Interviewer: The target is a sulfotransferase family protein from Rhodobacterales.

Target sequence: MISHPRETLFVHIPKTGGQSVETVFLRDLGLSWRERDTLLLRHNDDRAKGPEKLAHLYASEYVALGHLEADRFARYLKFTIVRHPFDRVLSEYRYRAAAMQRRSAGRDMPDLDAFLQTDSSDEYSDLSRHLVPQVRYIRDAQGRCLVDEVLRFEDLAQQIAPLFTRIFGAVRALPHHNKSAQNAEMRLTAAQKEQVFLRYRADFEAFDYAP

Starting binder: DIEKVYDIIEKVQEEMDKDEDVPEKAQKLIKEGLDILEKLYEEGKKDPKKYANLEDLFEEVDYLLAKSQ

Modelled complex:
Amino acid sequence: MISHPRETLFVHIPKTGGQSVETVFLRDLGLSWRERDTLLLRHNDDRAKGPEKLAHLYASEYVALGHLEADRFARYLKFTIVRHPFDRVLSEYRYRAAAMQRRSAGRDMPDLDAFLQTDSSDEYSDLSRHLVPQVRYIRDAQGRCLVDEVLRFEDLAQQIAPLFTRIFGAVRALPHHNKSAQNAEMRLTAAQKEQVFLRYRADFEAFDYAP
Amino acid sequence: DIEKVYDIIEKVQEEMDKDEDVPEKAQKLIKEGLDILEKLYEEGKKDPKKYANLEDLFEEVDYLLAKSQ
């Protein structure tokens, strides 16, 4: 997501609460969700421009694929939100399961164990972008962090408030924030936790998450 | 049609911004939006571009559903 009027770049890692952030930036410009193209949040059918959803561009891709000039990328405030890899995987599984049940014909979603082994060979597919480690979104080829601020989903309301004050010059609240506690908790088994840890080890290490 | 789903998304966001809960009203609108999308999905299976736009709409409606519960 790019807001040129705010000189701000939000690197949206899937399943980390980014839609609430994008809604704040849309409202800042008086835009509805249908007008989201103004913030580079559109669906994309041009592989020269990036993945199926431009919302999930890697930080490095904004410059490399011509969406933002290098001087602006260097100057703009760049931030992301990260989430505990166990909770992010469970959020992804719930999302995929719900989507399959609603899209008709009673397609069978693989069980959680089969889902944890799911992969995609097309790096631009939305599935691939949802499955890559979170570090892939914010690191260059040398492992250097390309963003200025890394916020935690688990403490987002507290962490984002001072950042929004910097960006907007006023207090802004995340939409739907007060409606947070939801669904019965799905849990990973010890074996499933080990699979997730091995696949996403870089995220646990980079963001100091405990297994 | 697709325009109705966009209108539903806007109405749901307005309802969910109210401090006085009315999760039933938001959830009713979300269900209506999902029903329209499911019909459009079945009709549009032959058009990849139309299909891709429906995916974005499903994701936003699913996001709003999760937040409404």

Designer: All structures and outcomes here are predicted, not measured, and real binding may differ.

Interviewer: The first mutant has M16L, D17N, Y41F and D56A. Binder Met16 and Tyr41 rest against target His176 and Arg103, while the aspartates pair with target Arg27, Arg36 and Lys53. Is the effect enhancing, neutral or detrimental?

Designer: Strongly detrimental in the prediction. No reliable pose emerges. Losing the charge facing target Arg27 may contribute, but no swap is isolated.

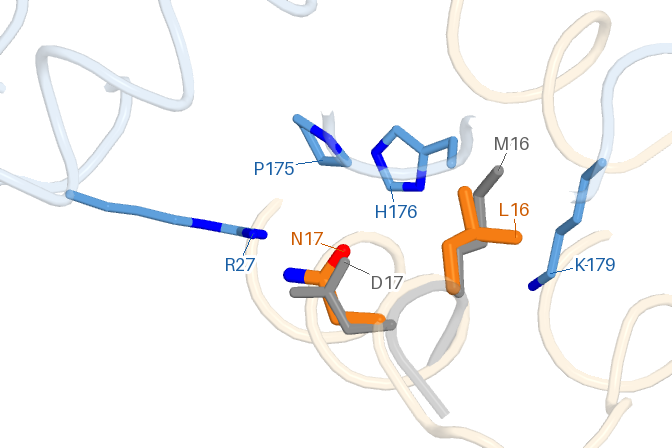
D17N and M16L overlaid on the parent pose by target Arg27 and His176, with old side chains gray, new ones orange and target residues blue. Throughout, dashed lines are the polar contacts of just the one model drawn; the text counts only contacts that most of the models share.

Interviewer: Next come E10S, Q13M, A52P and L65I. Binder Glu10 hydrogen-bonds to target Ser32; the others only graze the target. Better, worse or tie?

Designer: Predicted to be far worse, with no convincing placement. Proline may disrupt the binder's third helix.

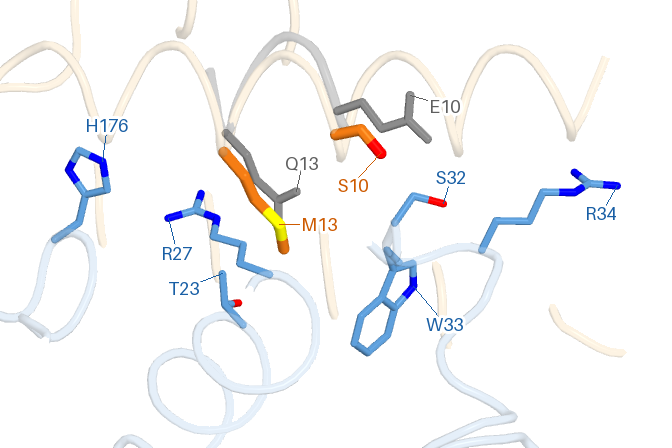
Q13M and E10S with target Thr23, Ser32 and His176.

Interviewer: Binder Met16 and Asp17 meet target His176 and Arg27, while binder Lys49 and Gln69 make little contact. Is binding impaired by M16S, D17Q, K49H and Q69S?

Designer: Yes, severely, as modelled, and the pose is uncertain. Giving up both methionine's bulk and aspartate's charge could be why.

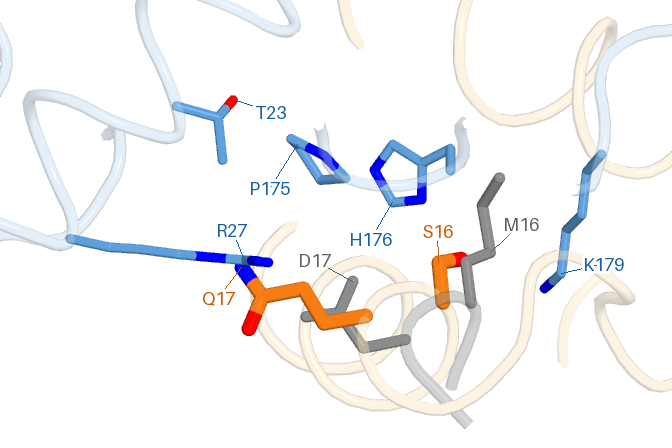
D17Q and M16S overlaid on the parent pose by target Arg27 and His176.

Interviewer: Binder Glu3, Glu10 and Tyr41 contact target Arg34, Ser32 and Arg103, and binder Ala66 skims target Gln182. Would E3K, E10D, Y41K and A66K be a step backward?

Designer: Yes, predicted binding worsens sharply, leaving no dependable pose. The lysines at binder positions 3 and 41 may repel those arginines.

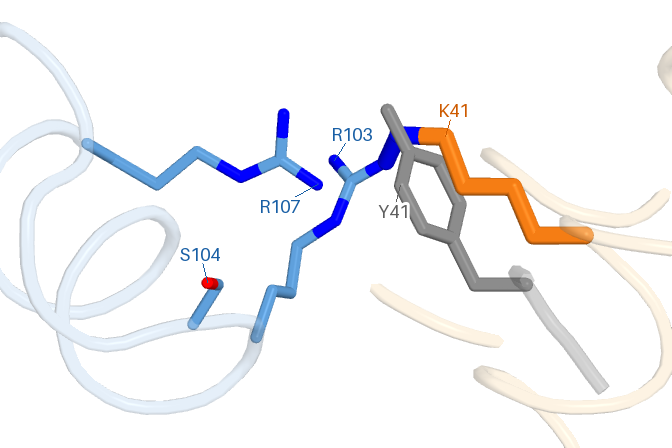
Y41K with target Arg103 and Arg107.

Interviewer: Would I regret ordering E10D, Q13T, D17S and D56Y? Binder Glu10 and Asp17 hold target Ser32 and Arg27, binder Gln13 hardly participates, and binder Asp56 lies against target Trp33 and His43 besides forming salt bridges.

Designer: Probably; modelled binding gets worse. The pose shifts. Binder Asp10 pairs with target Arg34, and binder Thr13 and Tyr56 touch target Trp33 and His43. That apparently fails to offset the salt bridges lost at binder positions 17 and 56, plus packing lost elsewhere.

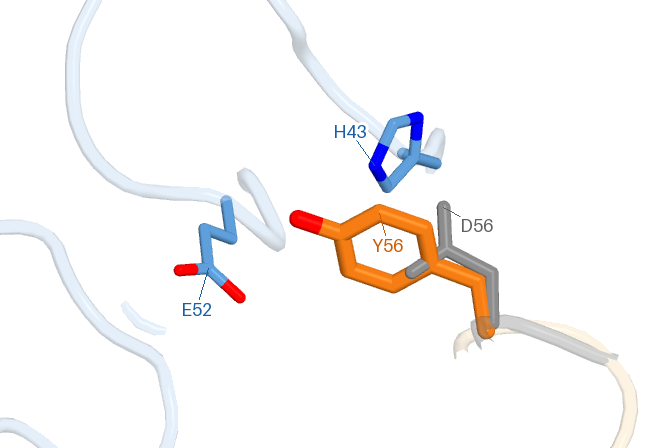
D56Y near target His43 and Glu52, with the old binder overlaid on the new pose.

Interviewer: Binder Glu60 lies against target Trp33 and hydrogen-bonds to it. Would E60M help or hurt?

Designer: Help, by prediction, so it enters the parent sequence. Binder Met60 keeps the packing without the hydrogen bond, and binder Tyr6 gains a hydrogen bond to target Arg36. A flexible, nonpolar side chain probably suits the tryptophan ring better than a charge does.

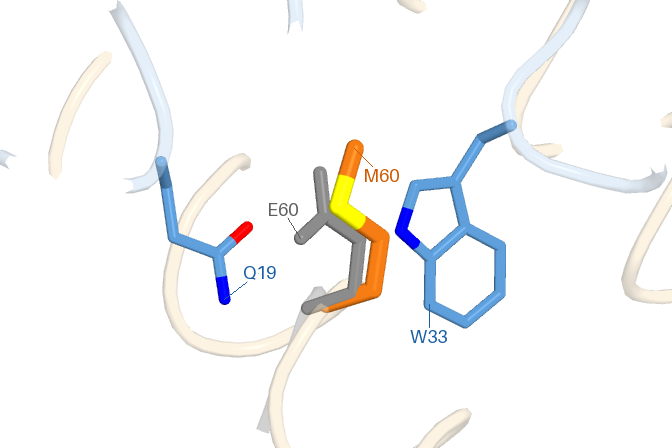
E60M with target Gln19 and Trp33.

Interviewer: Now N53E, D56A, A66E and K67Q. Binder Asn53 and Ala66 only brush the target, binder Asp56 contacts target Trp33, Arg36 and His43, and binder Lys67 leans on target His176. Enhancing, neutral or detrimental?

Designer: Enhancing, as computed, and all four carry forward. Binder Glu53 meets target His43, while binder Gln67 adds a hydrogen bond to target Asn178's backbone. Binder Ala56 and Glu66 make little contact. The new contacts may outweigh the losses, though no single swap can take credit.

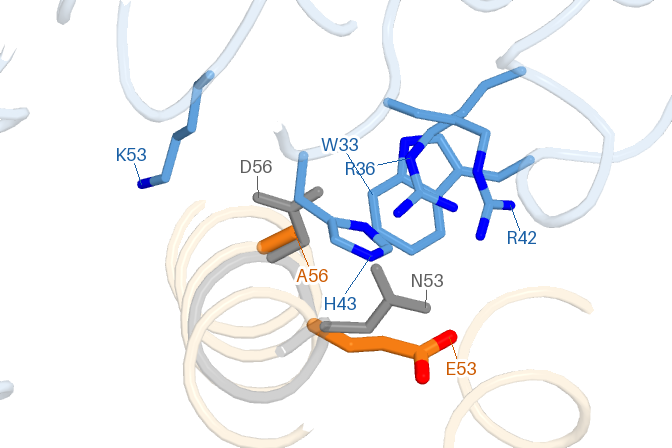
D56A and N53E with target Trp33, Arg36 and His43.

Interviewer: Binder Asp62 pairs with target Lys15 and touches target Tyr95. Is D62F better, worse or a tie?

Designer: A predicted tie, so the parent sequence stays. The ring settles against target Arg94, Tyr95 and Ala98, plausibly just repaying the lost salt bridge.

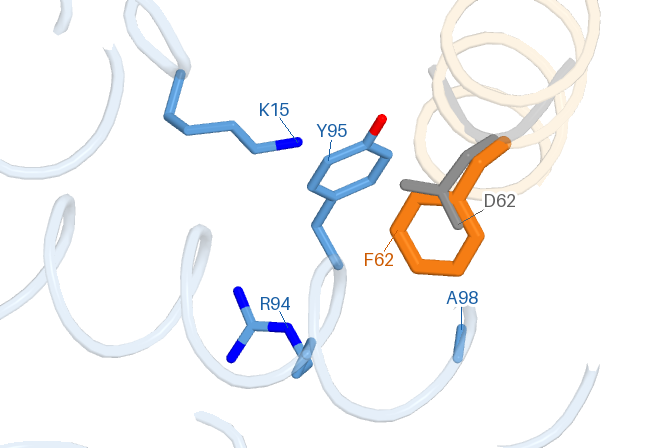
D62F with target Lys15, Arg94, Tyr95 and Ala98.

Interviewer: Suppose D62F comes with Q13M, E55D and L57M. Binder Gln13 hydrogen-bonds to target Thr23, binder Glu55 pairs with target Arg103, and binder Leu57 touches target Trp33. Is binding impaired?

Designer: Not at all; it's predicted to be enhanced, and all four join the parent sequence. Binder Met13 and Met57 lie against target His176 and Trp33, and binder Asp55 bridges target Lys53 and Arg103. Binder Phe62 packs as it does alone, so the gain probably depends on its companions.

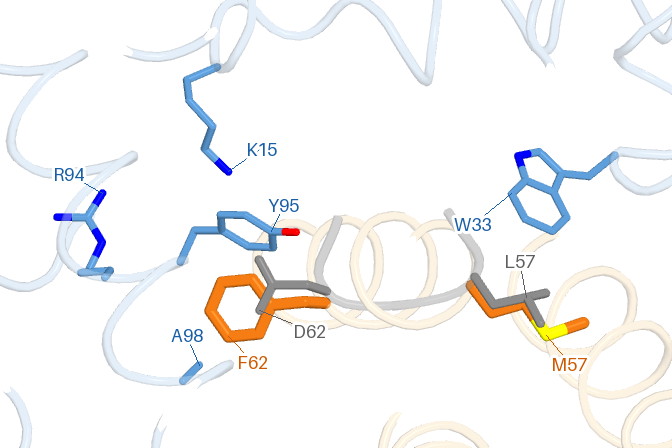
D62F and L57M with target Trp33, Arg94 and Tyr95.

Interviewer: Binder Glu3 and Tyr6 contact target Arg34, binder Met16 touches target His176, and binder Phe58 spans target Tyr95, Ala98, Ala99 and Arg102. Would E3D, Y6F, M16T and F58I be a step backward?

Designer: Yes, a long one in the prediction. The first three keep their partners, but binder Ile58 scarcely reaches the target helix. Losing the broad aromatic face is the likeliest cause.

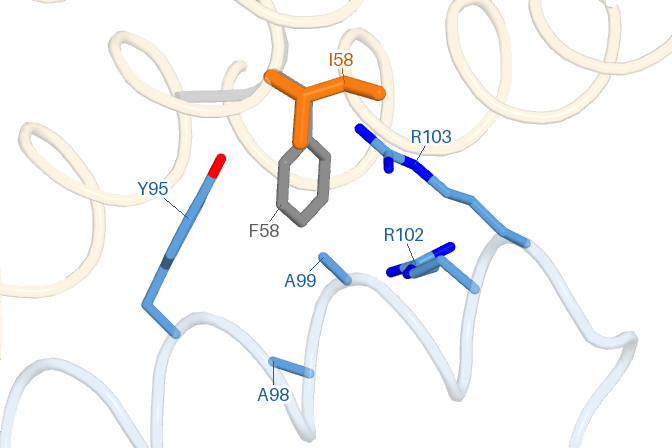
F58I with target Tyr95, Ala98, Ala99 and Arg102.

Interviewer: Would I regret Y6W, M16N, E38W and E53N? Binder Tyr6 and Met16 rest on target Trp33 and His176, and the glutamates pair with target Arg102 and Arg36.

Designer: Probably; expected binding gets much worse. Both tryptophans find packing and binder Asn16 hydrogen-bonds to target His176, but both salt bridges vanish. Binder Ala56 and Met57 also lose their packing against target Trp33, suggesting that the added bulk disturbs the fit.

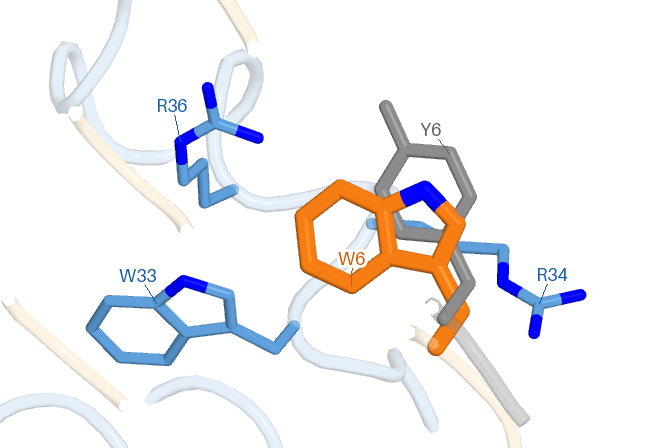
Y6W with target Trp33, Arg34 and Arg36.

Interviewer: Binder Glu15, Lys50 and Tyr51 have little or no target contact, while binder Glu59 meets target Lys53, Tyr95 and His130. Would E15L, K50I, Y51K and E59D help or hurt?

Designer: Neither, really, as modelled, so none is kept. Binder Asp59 still reaches target Lys53 and Tyr95, so either acid seems adequate. The other three make no lasting contact.

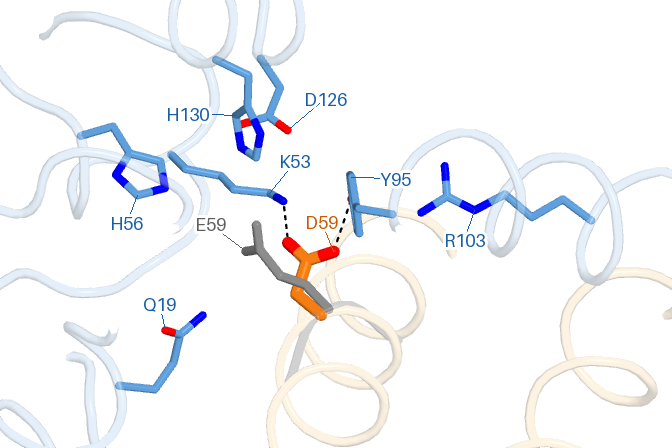
E59D with target Lys53, Tyr95, Asp126 and His130.

Interviewer: How would you classify Y6K, E10N, E38D and D55A? Binder Tyr6 and Glu10 contact target Trp33, binder Glu38 pairs with target Arg102, and binder Asp55 with target Lys53 and Arg103.

Designer: Highly detrimental, by prediction, with no trustworthy pose. Removing two acids and adding a lysine probably suits this positively charged surface poorly.

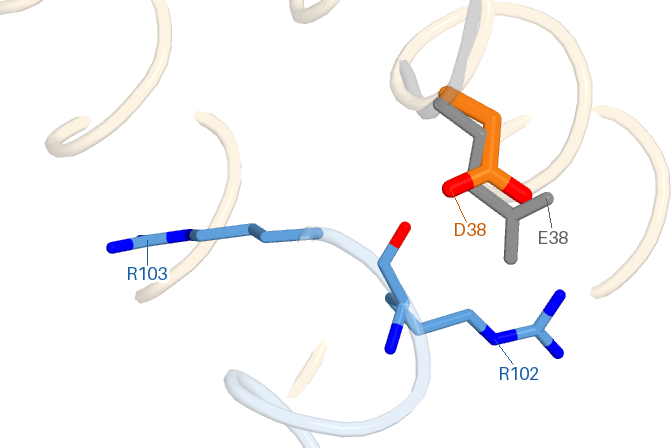
E38D overlaid on the parent pose by target Arg102 and Arg103.

Interviewer: Take E38D, D55N, Y63N and Q67D. Besides the salt bridges of those two acids, binder Tyr63 contacts target Gly17, Gln19, Ser20 and His176, and binder Gln67 contacts target His176 and Asn178. Better, worse or tie?

Designer: A computed tie, and the parent sequence stays. Binder Asp38 keeps its salt bridge, binder Asn55 hydrogen-bonds to target Arg103, and binder Asn63 to target Lys15 and Gln19. Binder Asp67 touches target His177. The new polar contacts seem to compensate for those lost.

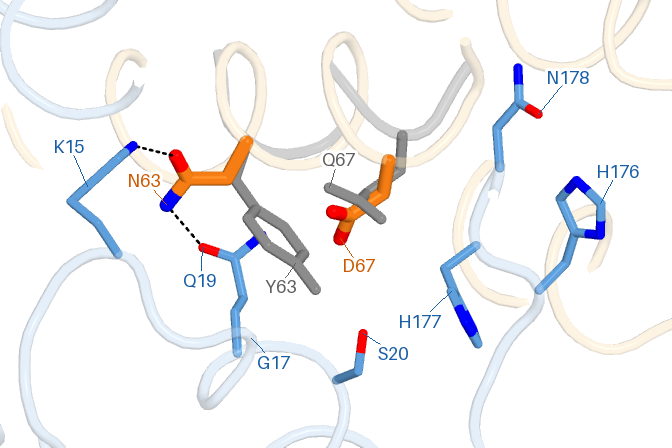
Y63N and Q67D with target Lys15, Gln19, His177 and Asn178.

Interviewer: Binder Glu10 and Asp17 meet target Ser32 and Arg27, and binder Ala56 and Met57 sit against target Trp33. Do E10V, D17S, A56T and M57E impair binding?

Designer: Yes, heavily, in the prediction, and no credible placement remains. A charge beside the tryptophan and the loss of two acids from the binder's first helix could both contribute.

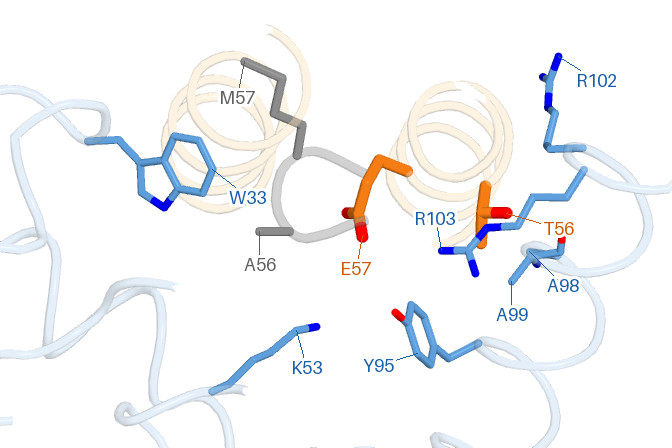
A56T and M57E overlaid on the parent pose by target Trp33 and Lys53.

Interviewer: Binder Leu34 and Phe58 both touch target Arg102, binder Tyr51 grazes target Arg103, and binder Glu66 now pairs with target Lys15 and Arg94. Would L34F, Y51F, F58M and E66N be a step backward?

Designer: Yes, predicted binding falls steeply. The pose is unresolved, so I can only suspect the missing ring at binder position 58 and the missing charge at 66.

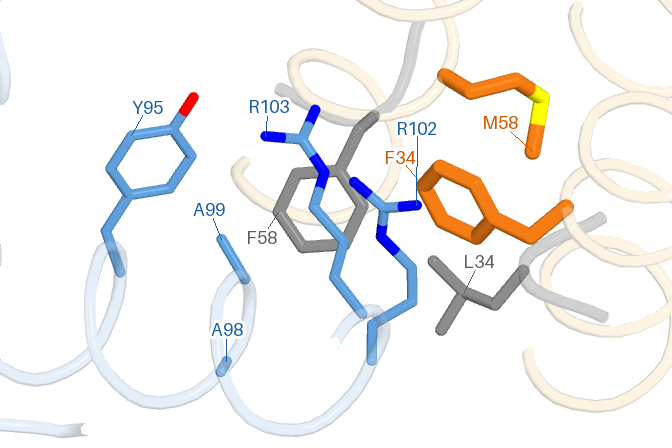
F58M and L34F with target Tyr95, Ala98 and Arg102.

Interviewer: Which design is best overall?

Designer: The one carrying Q13M, N53E, E55D, D56A, L57M, E60M, D62F, A66E and K67Q. It is predicted to bind far better than the start, with a confidently modelled interface.

Final binder: DIEKVYDIIEKVMEEMDKDEDVPEKAQKLIKEGLDILEKLYEEGKKDPKKYAELDAMFEMVFYLLEQSQ

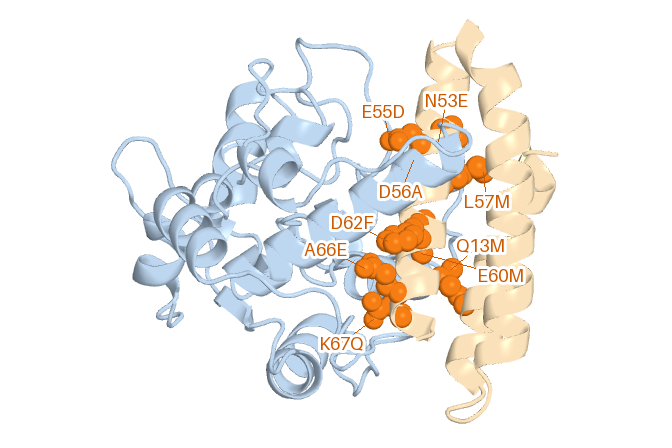
The final complex, with the target pale blue, the binder pale orange and side chains that differ from the start as orange spheres.

Interviewer: What does this target want from a binder?

Designer: The predictions favor nonpolar packing surrounded by acids. Binder Tyr6, Ile9, Ala56, Met57 and Met60 cover target Trp33, with Met60 the only gain shown in isolation. Binder Phe58 and Phe62 lay aromatic rings on the helix around target Tyr95, and binder Met13 and Met16 meet target His176.

Among the acids, binder Glu3, Asp17, Glu38 and Glu53 pair with target Arg34, Arg27, Arg102 and Arg36, respectively. Binder Asp55 and Glu59 share target Lys53, and binder Glu66 reaches target Lys15 and Arg94. Binder positions 55, 63 and 67 appear to accept other hydrogen-bonding side chains.

The predictions disfavor lysines facing the target's arginines, charges against target Trp33, and losing the ring of binder Phe58. Every mutant altering binder Glu10, Met16 or Asp17 also fares worse, though these warnings rest mostly on swaps made together.